Researcher: The target, from Flavobacteriaceae DNA topoisomerase IV, is: MKWKHVLFSIYTLLFLSCVRGPNRECSQYKNGEFIFKTELNGELQESTFRRFGALEIDDYNGKIDSASVKWINDCEYILKSLNPKSISEKKPLHFKILSTTDSSYTFEYGLLNAENRLIGTAVKLK

The starting nanobody is: QVQLQESGGGLVQAGGSLRLSCAASGRTFGILIMAWFRQTPGKEREFVAAINWSTGKTLYADSVKGRLTISRGNAKNTVSLQMNVLKPDDTAVYYCAAFRSSSTRSLLYWGQGTQVTVSS

Here is the predicted structure of the unmutated complex.
């Protein structure tokens, strides 16, 4: 009977001593040149972009566009096209970095204040 | 194959003004964006201002908004940076940059830089 209480206490201590998750080091990704990768409708999509703090230059399938970047914290930013081609492109996108490595980050994104979120990976080029 | 040459830097007292200019030469067809960056020793280059060549739309860093103005210059393939109400914190080497289209991705070109020094 006392052994069951010891096992229960060990389980409780393991939950209470949850290891802090891995650090996100997002500040290293405020600037750079990246390959963006995502899967859309079962197909891999790939493009290149450069970010310079408040400016991003996106390049996908020969189409080039510029956008403003407003960092709201170290790991989240709002992106707005500077040359929108439609009403939908005028709407801001919200980006949240979910995890980082030494050379890449995984993020979620979508229209600001919308529930539909997509997942992507960006690899920083050397 | 794009050469960028900055001019107009110098020493100015706080509250003063300078006008920087950047001339692009060489293979300038397909330049989409021209921009100004600045750098102080020991720091990464900082974005200052950009102009979209096709639309004329501009973007500014928050630290310079309302004081600095990017525009197309009078000469072909030029950009200007009008710098007003200058602060000591604006002291830096200012670089012109150009983003030119290619078949699959943009190409980035840098000028040699021009020193701006703002004394108190």
């Amino acid at each position: 009977m006392k052994w069951k209480h010891v096992l229960f206490s060990i389980y409780t201590l393991l939950f209470l001593s949850c290891v802090r998750g891995p650090n996100r080091e997002c500040s290293q990704y405020k600037n750079g040149e990246f390959i963006f990768k995502t899967e859309l409708n079962g197909e891999l999509q790939e493009s290149t972009f450069r970010r310079f703090g408040a400016l991003e230059i996106d390049d996908y399938n020969g189409k080039i566009d510029s956008a403003s970047v407003k960092w709201i914290n170290d790991c989240e930013y709002i992106l707005k096209s500077l040359n929108p081609k439609s009403i939908s492109e005028k709407k801001p996108l919200h980006f949240k970095i979910l995890s980082t490595t030494d050379s890449s980050y995984t993020f979620e994104y979508g229209l600001l204040n919308a529930e539909n979120r997509l997942i992507g990976t960006a690899v920083k080029l050397k | 194959q794009v050469q960028l040459q900055e001019s107009g830097g110098g020493l100015v007292q706080a509250g003063g003004s300078l006008r920087l200019s950047c001339a692009a030469s060489g293979r300038t067809f397909g330049i989409l964006i021209m921009a100004w960056f600045r750098q102080t020793p020991g720091k990464e280059r900082e974005f200052v201002a950009a102009i979209n060549w096709s639309t004329g739309k501009t973007l500014y860093a928050d630290s310079v908004k309302g004081r600095l103005t990017i525009s197309r210059g009078n000469a072909k393939n030029t950009v200007s940076l009008q710098m007003n109400v200058l602060k000591p914190d604006d002291t830096a080497v200012y670089y012109c940059a150009a983003f030119r289209s290619s078949s699959t991705r943009s190409l980035l070109y840098w000028g040699q830089g021009t020193q701006v020094t703002v004394s108190s």

Where do they meet?

Modeller: All structures and outcomes here are computed predictions, not assay results. The site is mostly strands, with hydrophobic target residues such as Phe52, Leu55, Ile57 and Ile64 among polar ones, plus a loop bearing Leu82 and Asn83. The nanobody uses both its framework and its CDR loops. Numbering is sequential along each chain, not an antibody scheme.

Researcher: The first round is R105S in CDR3. Binder Arg105 forms a salt bridge with target Glu33 and lies near the like-charged target Arg50. Is R105S predicted to improve binding, or is it a liability?

Modeller: It's a large predicted liability, so the start remains the running best. The variant has no reliable pose. The salt bridge may matter here, but serine also gives up bulk, so charge need not be the cause.

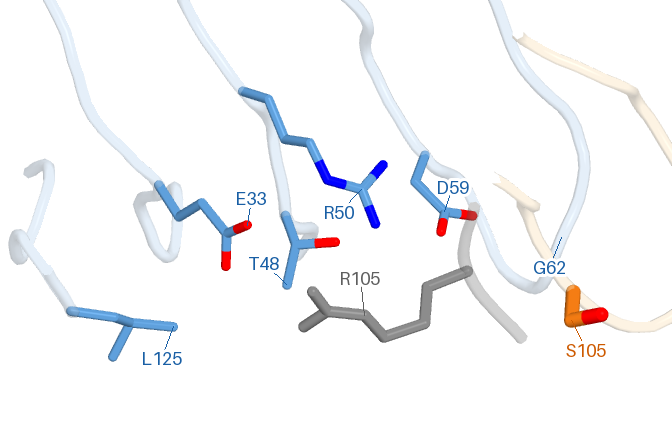
R105S, with the old side chain gray, the new one orange, and target residues including Glu33 and Arg50 blue. Only one of the repeated predictions is pictured each time, with dashes for its possible hydrogen bonds; only those that persist from model to model count as bonds in the text.

Researcher: Binder Ser106, also in CDR3, hydrogen-bonds through its backbone to target Arg50 and Asp59, while its side chain bonds to Arg50 and rests against target Ile64. Judge the S106L variant: does predicted binding drop?

Modeller: Yes, it drops steeply, and serine stays. No dependable placement emerges. Leucine lacks the hydroxyl and probably fits poorly where the backbone approaches the target so closely.

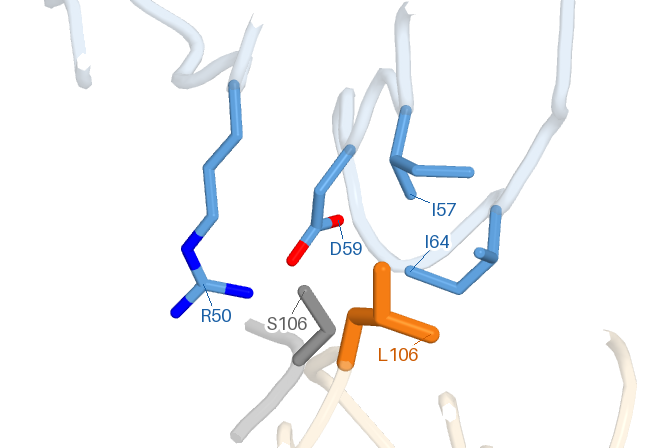
S106L with target Arg50, Ile57, Asp59 and Ile64.

Researcher: In CDR2, binder Thr55 only grazes target Asn83. Would T55N help or hurt the modelled interaction?

Modeller: Help, and this variant becomes the running best. Asn55 hydrogen-bonds to target Asn83 and the backbone of target Leu82, while binder Asn52 gains a hydrogen bond to target Ser66. The amide likely reaches polar groups that the shorter threonine cannot.

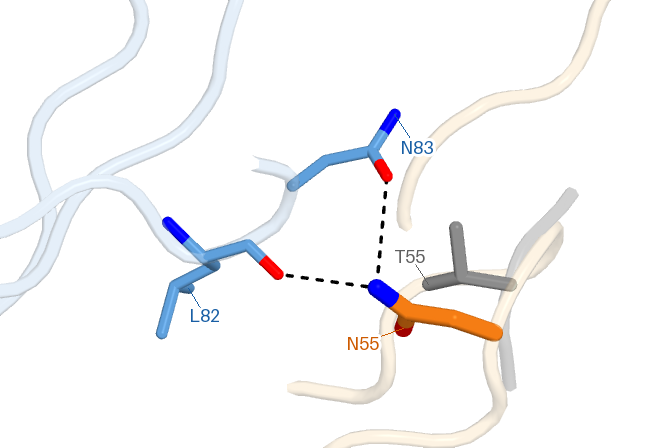
T55N with target Leu82 and Asn83.

Researcher: In that design, binder Ser106 still bonds to target Arg50 and lies against target Ile64. Up, down, or flat: predicted binding after S106R?

Modeller: Far down, so the running best is unchanged. The complex is too uncertain to read contacts from. Plausibly, arginine disrupts serine's close fit and brings a positive charge beside target Arg50.

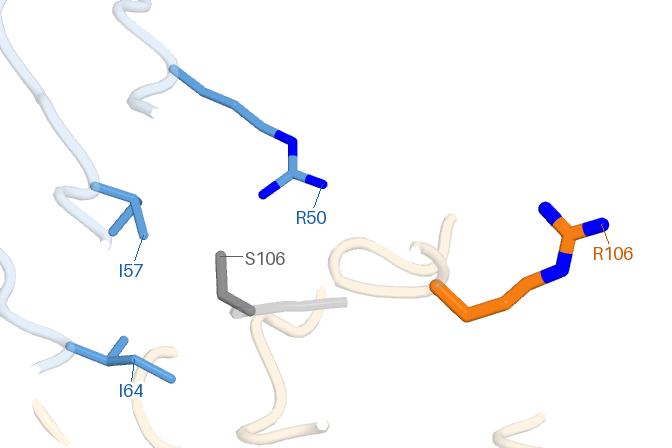
S106R laid onto the earlier design's pose, with target Arg50, Ile57 and Ile64.

Researcher: Binder Ser54 in CDR2 has only glancing contact with target Asn83. Is the S54Y variant expected to hold onto the target as well as before?

Modeller: No, it is expected to hold on less well, and Ser54 is kept. Tyrosine finds no consistent partner, and binder Asn52 loses its bond to target Ser66. The ring may disturb the loop while offering nothing in return.

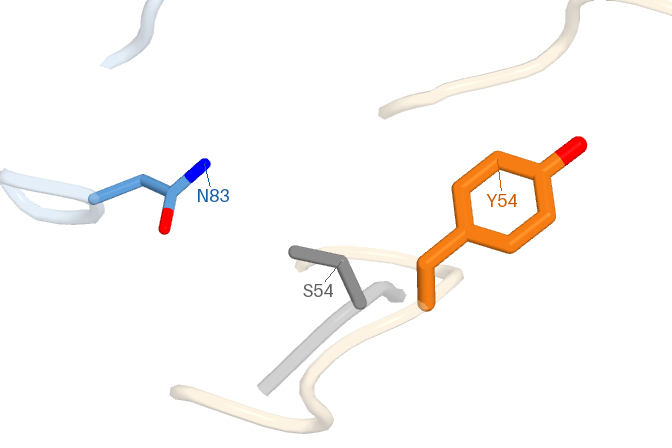
S54Y with target Asn83.

Researcher: Binder Lys57, in the same loop, leans on target Leu82. Is computed binding diminished in the K57N variant?

Modeller: No; computed binding is enhanced, making T55N/K57N the running best. Asn57 hydrogen-bonds to the backbone of target Leu82, and binder Ala50 now contacts target Leu55. A short amide seems better suited to this exposed backbone than a long, flexible lysine.

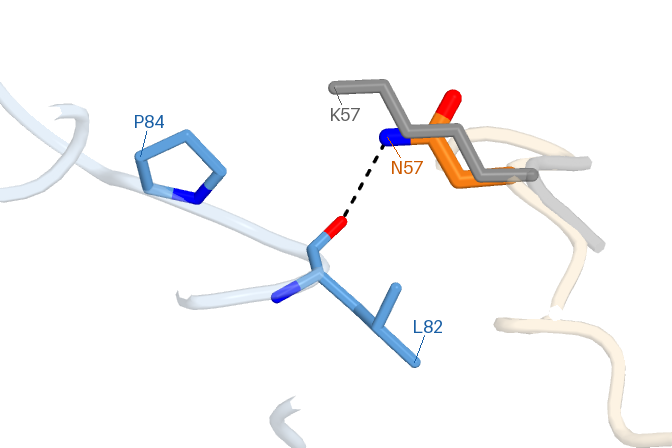
K57N with target Leu82 and Pro84.

Researcher: Binder Leu59 in CDR2 nestles against target Leu55, Ser68 and Leu82. Does L59Y improve predicted binding, or is it a liability?

Modeller: It's a severe predicted liability, and leucine stays. The nanobody cannot be placed with confidence. A broad, rigid ring with a polar tip may not fit the space leucine occupies.

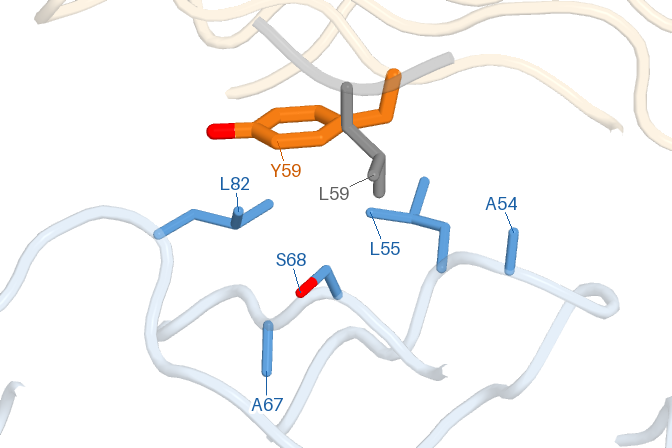
L59Y with target residues including Leu55, Ser68 and Leu82.

Researcher: Binder Leu108 in CDR3 just brushes target Phe52. Judge the L108Y variant: does modelled binding drop?

Modeller: Yes, it drops sharply, so the mutation is discarded. Tyr108 lies against target Arg50 instead. Leucine may suit the spot beside target Phe52 better, but so light a contact hardly explains the size of the loss.

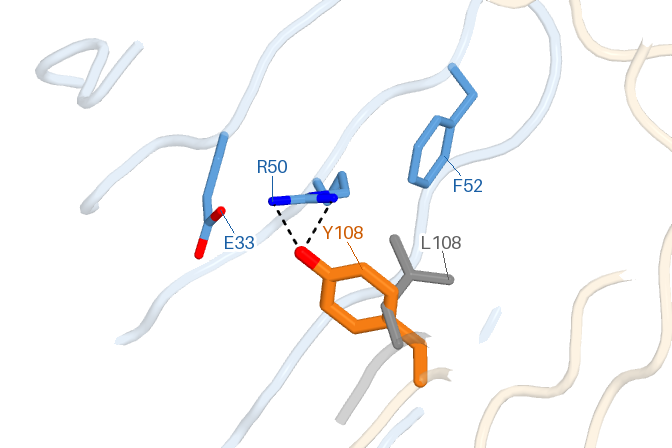
L108Y with target Glu33, Arg50 and Phe52.

Researcher: Binder Ser101 in CDR3 skims target Gly62 and Ile64. Would S101L help or hurt the predicted interaction?

Modeller: Hurt, badly, and T55N/K57N remains the running best. Leu101 settles against target Ile64, but binder Ser102 loses its backbone hydrogen bond with target Gly62. Packing also disappears between binder Ala50 and target Leu55, and between binder Ser106 and target Asp59. Accommodating a branched hydrophobic side chain here may displace other parts of the interface.

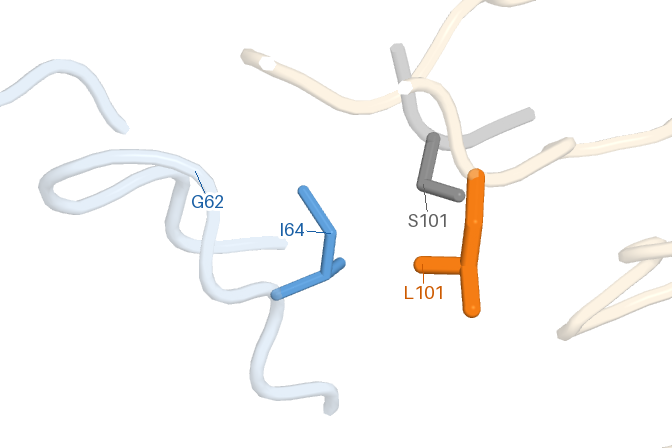
S101L with target Gly62 and Ile64.

Researcher: Binder Asn52 in CDR2 now makes only marginal contact with target Ser66 and Asn83. Up, down, or flat: computed binding after N52V?

Modeller: Up, and N52V/T55N/K57N becomes the running best. Val52 fits against target Leu82 and Asn83. Binder Ala50 loses contact with target Leu55, and binder Ser102 and Thr104 lose backbone bonds with target Gly62. Compact hydrophobic packing apparently outweighs these losses, which also suggests that the similar losses with S101L don't fully explain that round.

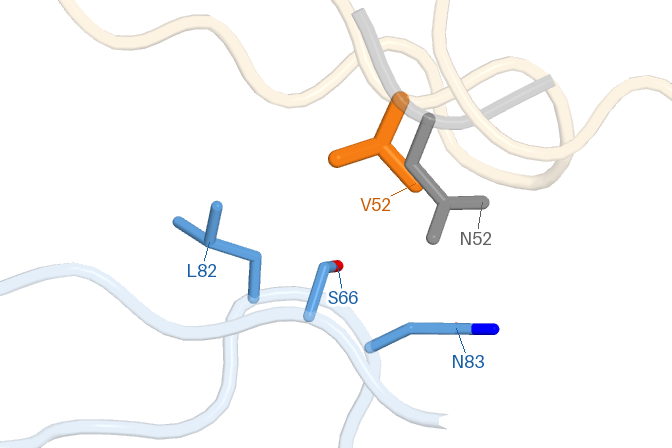
N52V with target Ser66, Leu82 and Asn83.

Researcher: In this design, binder Ser101 scarcely reaches target Ile64. Is the S101R variant predicted to hold onto the target as well as before?

Modeller: Yes, about as well, though it isn't carried forward. Arg101 hydrogen-bonds to the backbone of target Gly62 and lies along target Ile64. Its flexible chain may adapt where leucine cannot, with the cost of ordering it offsetting the new contacts.

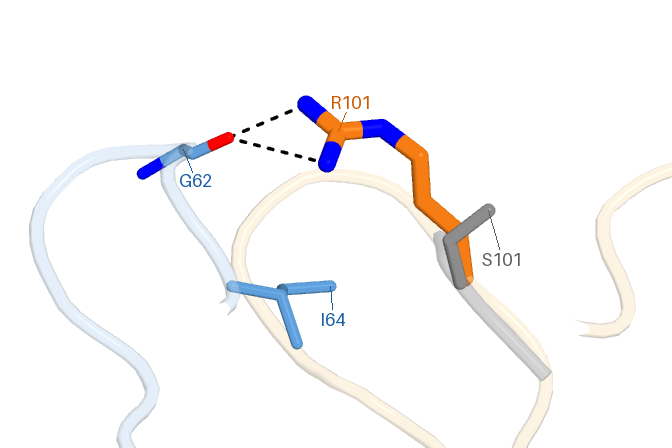
S101R with target Gly62 and Ile64.

Researcher: Binder Ser106 currently bonds to target Arg50 and Asp59 and touches target Ile64. Is modelled binding diminished in the S106Y variant?

Modeller: Yes, diminished, so serine is retained. Tyr106 hydrogen-bonds to target Arg50 and presses against it and target Ile57 and Ile64, but the backbone bonds are gone. Those new contacts may partly compensate, which would fit a milder setback than with leucine or arginine, although the surrounding designs differ.

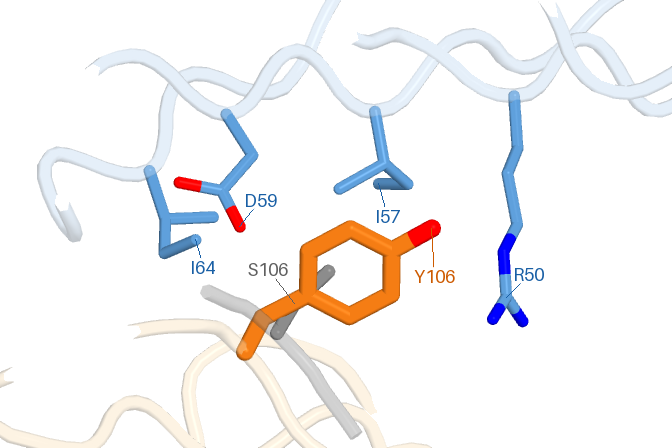
S106Y with target Arg50, Ile57, Asp59 and Ile64.

Researcher: Binder Arg105 now only grazes target Asp59 and Ile64. Does R105I improve predicted binding, or is it a liability?

Modeller: Neither; it's predicted to be roughly neutral, and arginine stays. Ile105 makes the same faint contacts, while binder Thr104 comes to rest against target Gly62. The starting salt bridge is already absent, so charge looks dispensable in this design. Either that changed setting or isoleucine's bulk could explain the contrast with R105S.

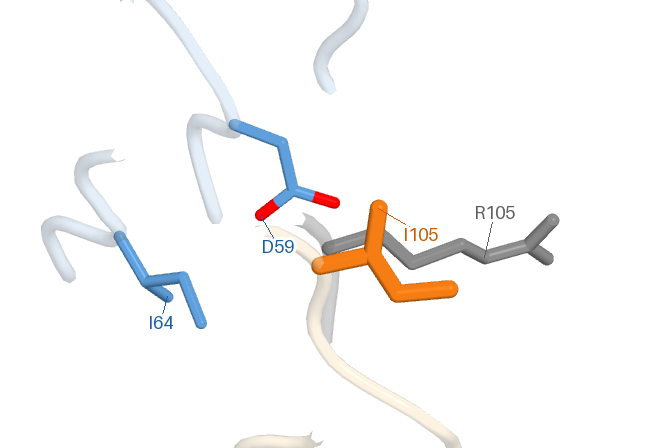
R105I with target Asp59 and Ile64.

Researcher: Binder Leu59 sits against target Leu55 and Ser68 in the running best. Judge the L59M variant: does computed binding drop?

Modeller: Yes, it drops a long way, and leucine is kept. Met59 retains those partners and adds target Ala54 and Leu82. However, binder Phe99 parts from target Leu55, binder Leu108 parts from target Phe52, and binder Ser106 loses a hydrogen bond to target Arg50. Together with L59Y, this suggests that leucine's particular shape helps seat the wider interface.

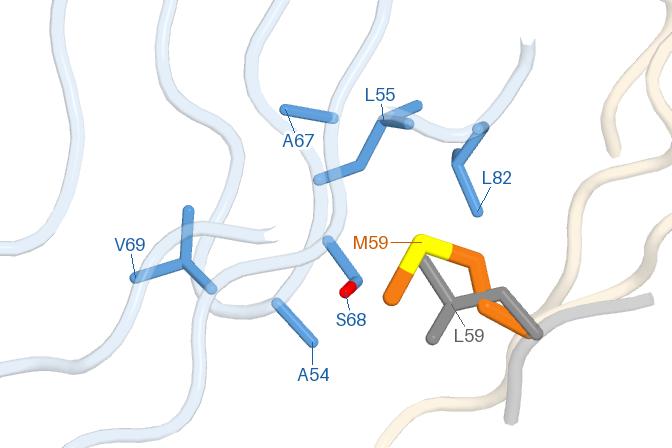
L59M with target residues including Ala54, Leu55, Ser68 and Leu82.

Researcher: In CDR1, binder Ile33 rests on target Ser66. Would I33S help or hurt the modelled interaction?

Modeller: Hurt, greatly, so isoleucine remains. Ser33 makes only slight contact with target Ile57 and Ser66. The smaller, polar side chain probably leaves a gap that isoleucine fills.

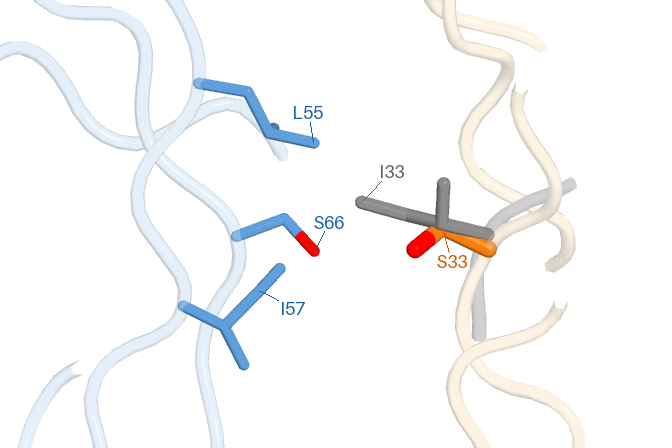
I33S with target Leu55, Ile57 and Ser66.

Researcher: Which design is best overall?

Modeller: N52V/T55N/K57N, with all its mutations in CDR2. It is predicted to bind far better than the start, and its interface is modelled with confidence.

Its sequence is: QVQLQESGGGLVQAGGSLRLSCAASGRTFGILIMAWFRQTPGKEREFVAAIVWSNGNTLYADSVKGRLTISRGNAKNTVSLQMNVLKPDDTAVYYCAAFRSSSTRSLLYWGQGTQVTVSS

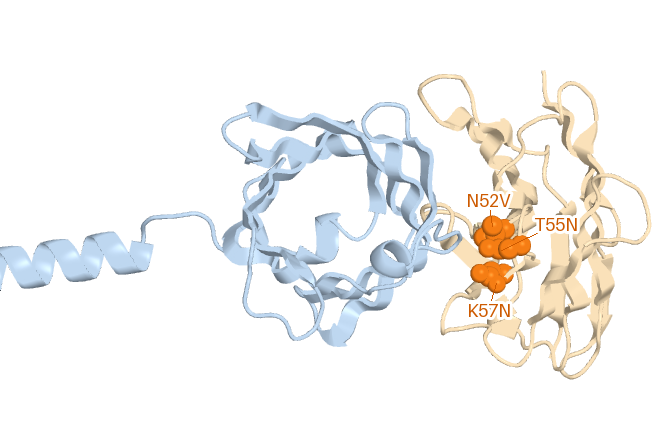
The whole final complex, with the target pale blue, the binder pale orange, and the N52V/T55N/K57N side chains as orange spheres.

Researcher: What does this target want from a binder?

Modeller: The predictions favor compact side chains facing the target loop at Leu82 and Asn83: valine at binder position 52 for packing, and Ser54, Asn55 and Asn57 for hydrogen bonds. Against the strands, they favor the branched hydrophobic shapes of binder Ile33, Leu59 and Leu108, along with the small Ser106, whose backbone bonds to target Arg50 and Asp59.

Binder Phe37, Phe47 and Phe99 gather around target Phe52, binder Leu32 meets target Ile64, and binder Asp62 forms a salt bridge with target Lys70, though no round tests these positions.

On the binder, the predictions disfavor bulky residues at 106, tyrosine at 54, 59 or 108, methionine at 59, leucine at 101, and serine at 33 or, at least in the starting design, at 105. Arginine at 101 and isoleucine at 105 are tolerated without clear gain. Overall, they favor a close fit over added bulk, since a residue can gain contacts while the whole design fares worse.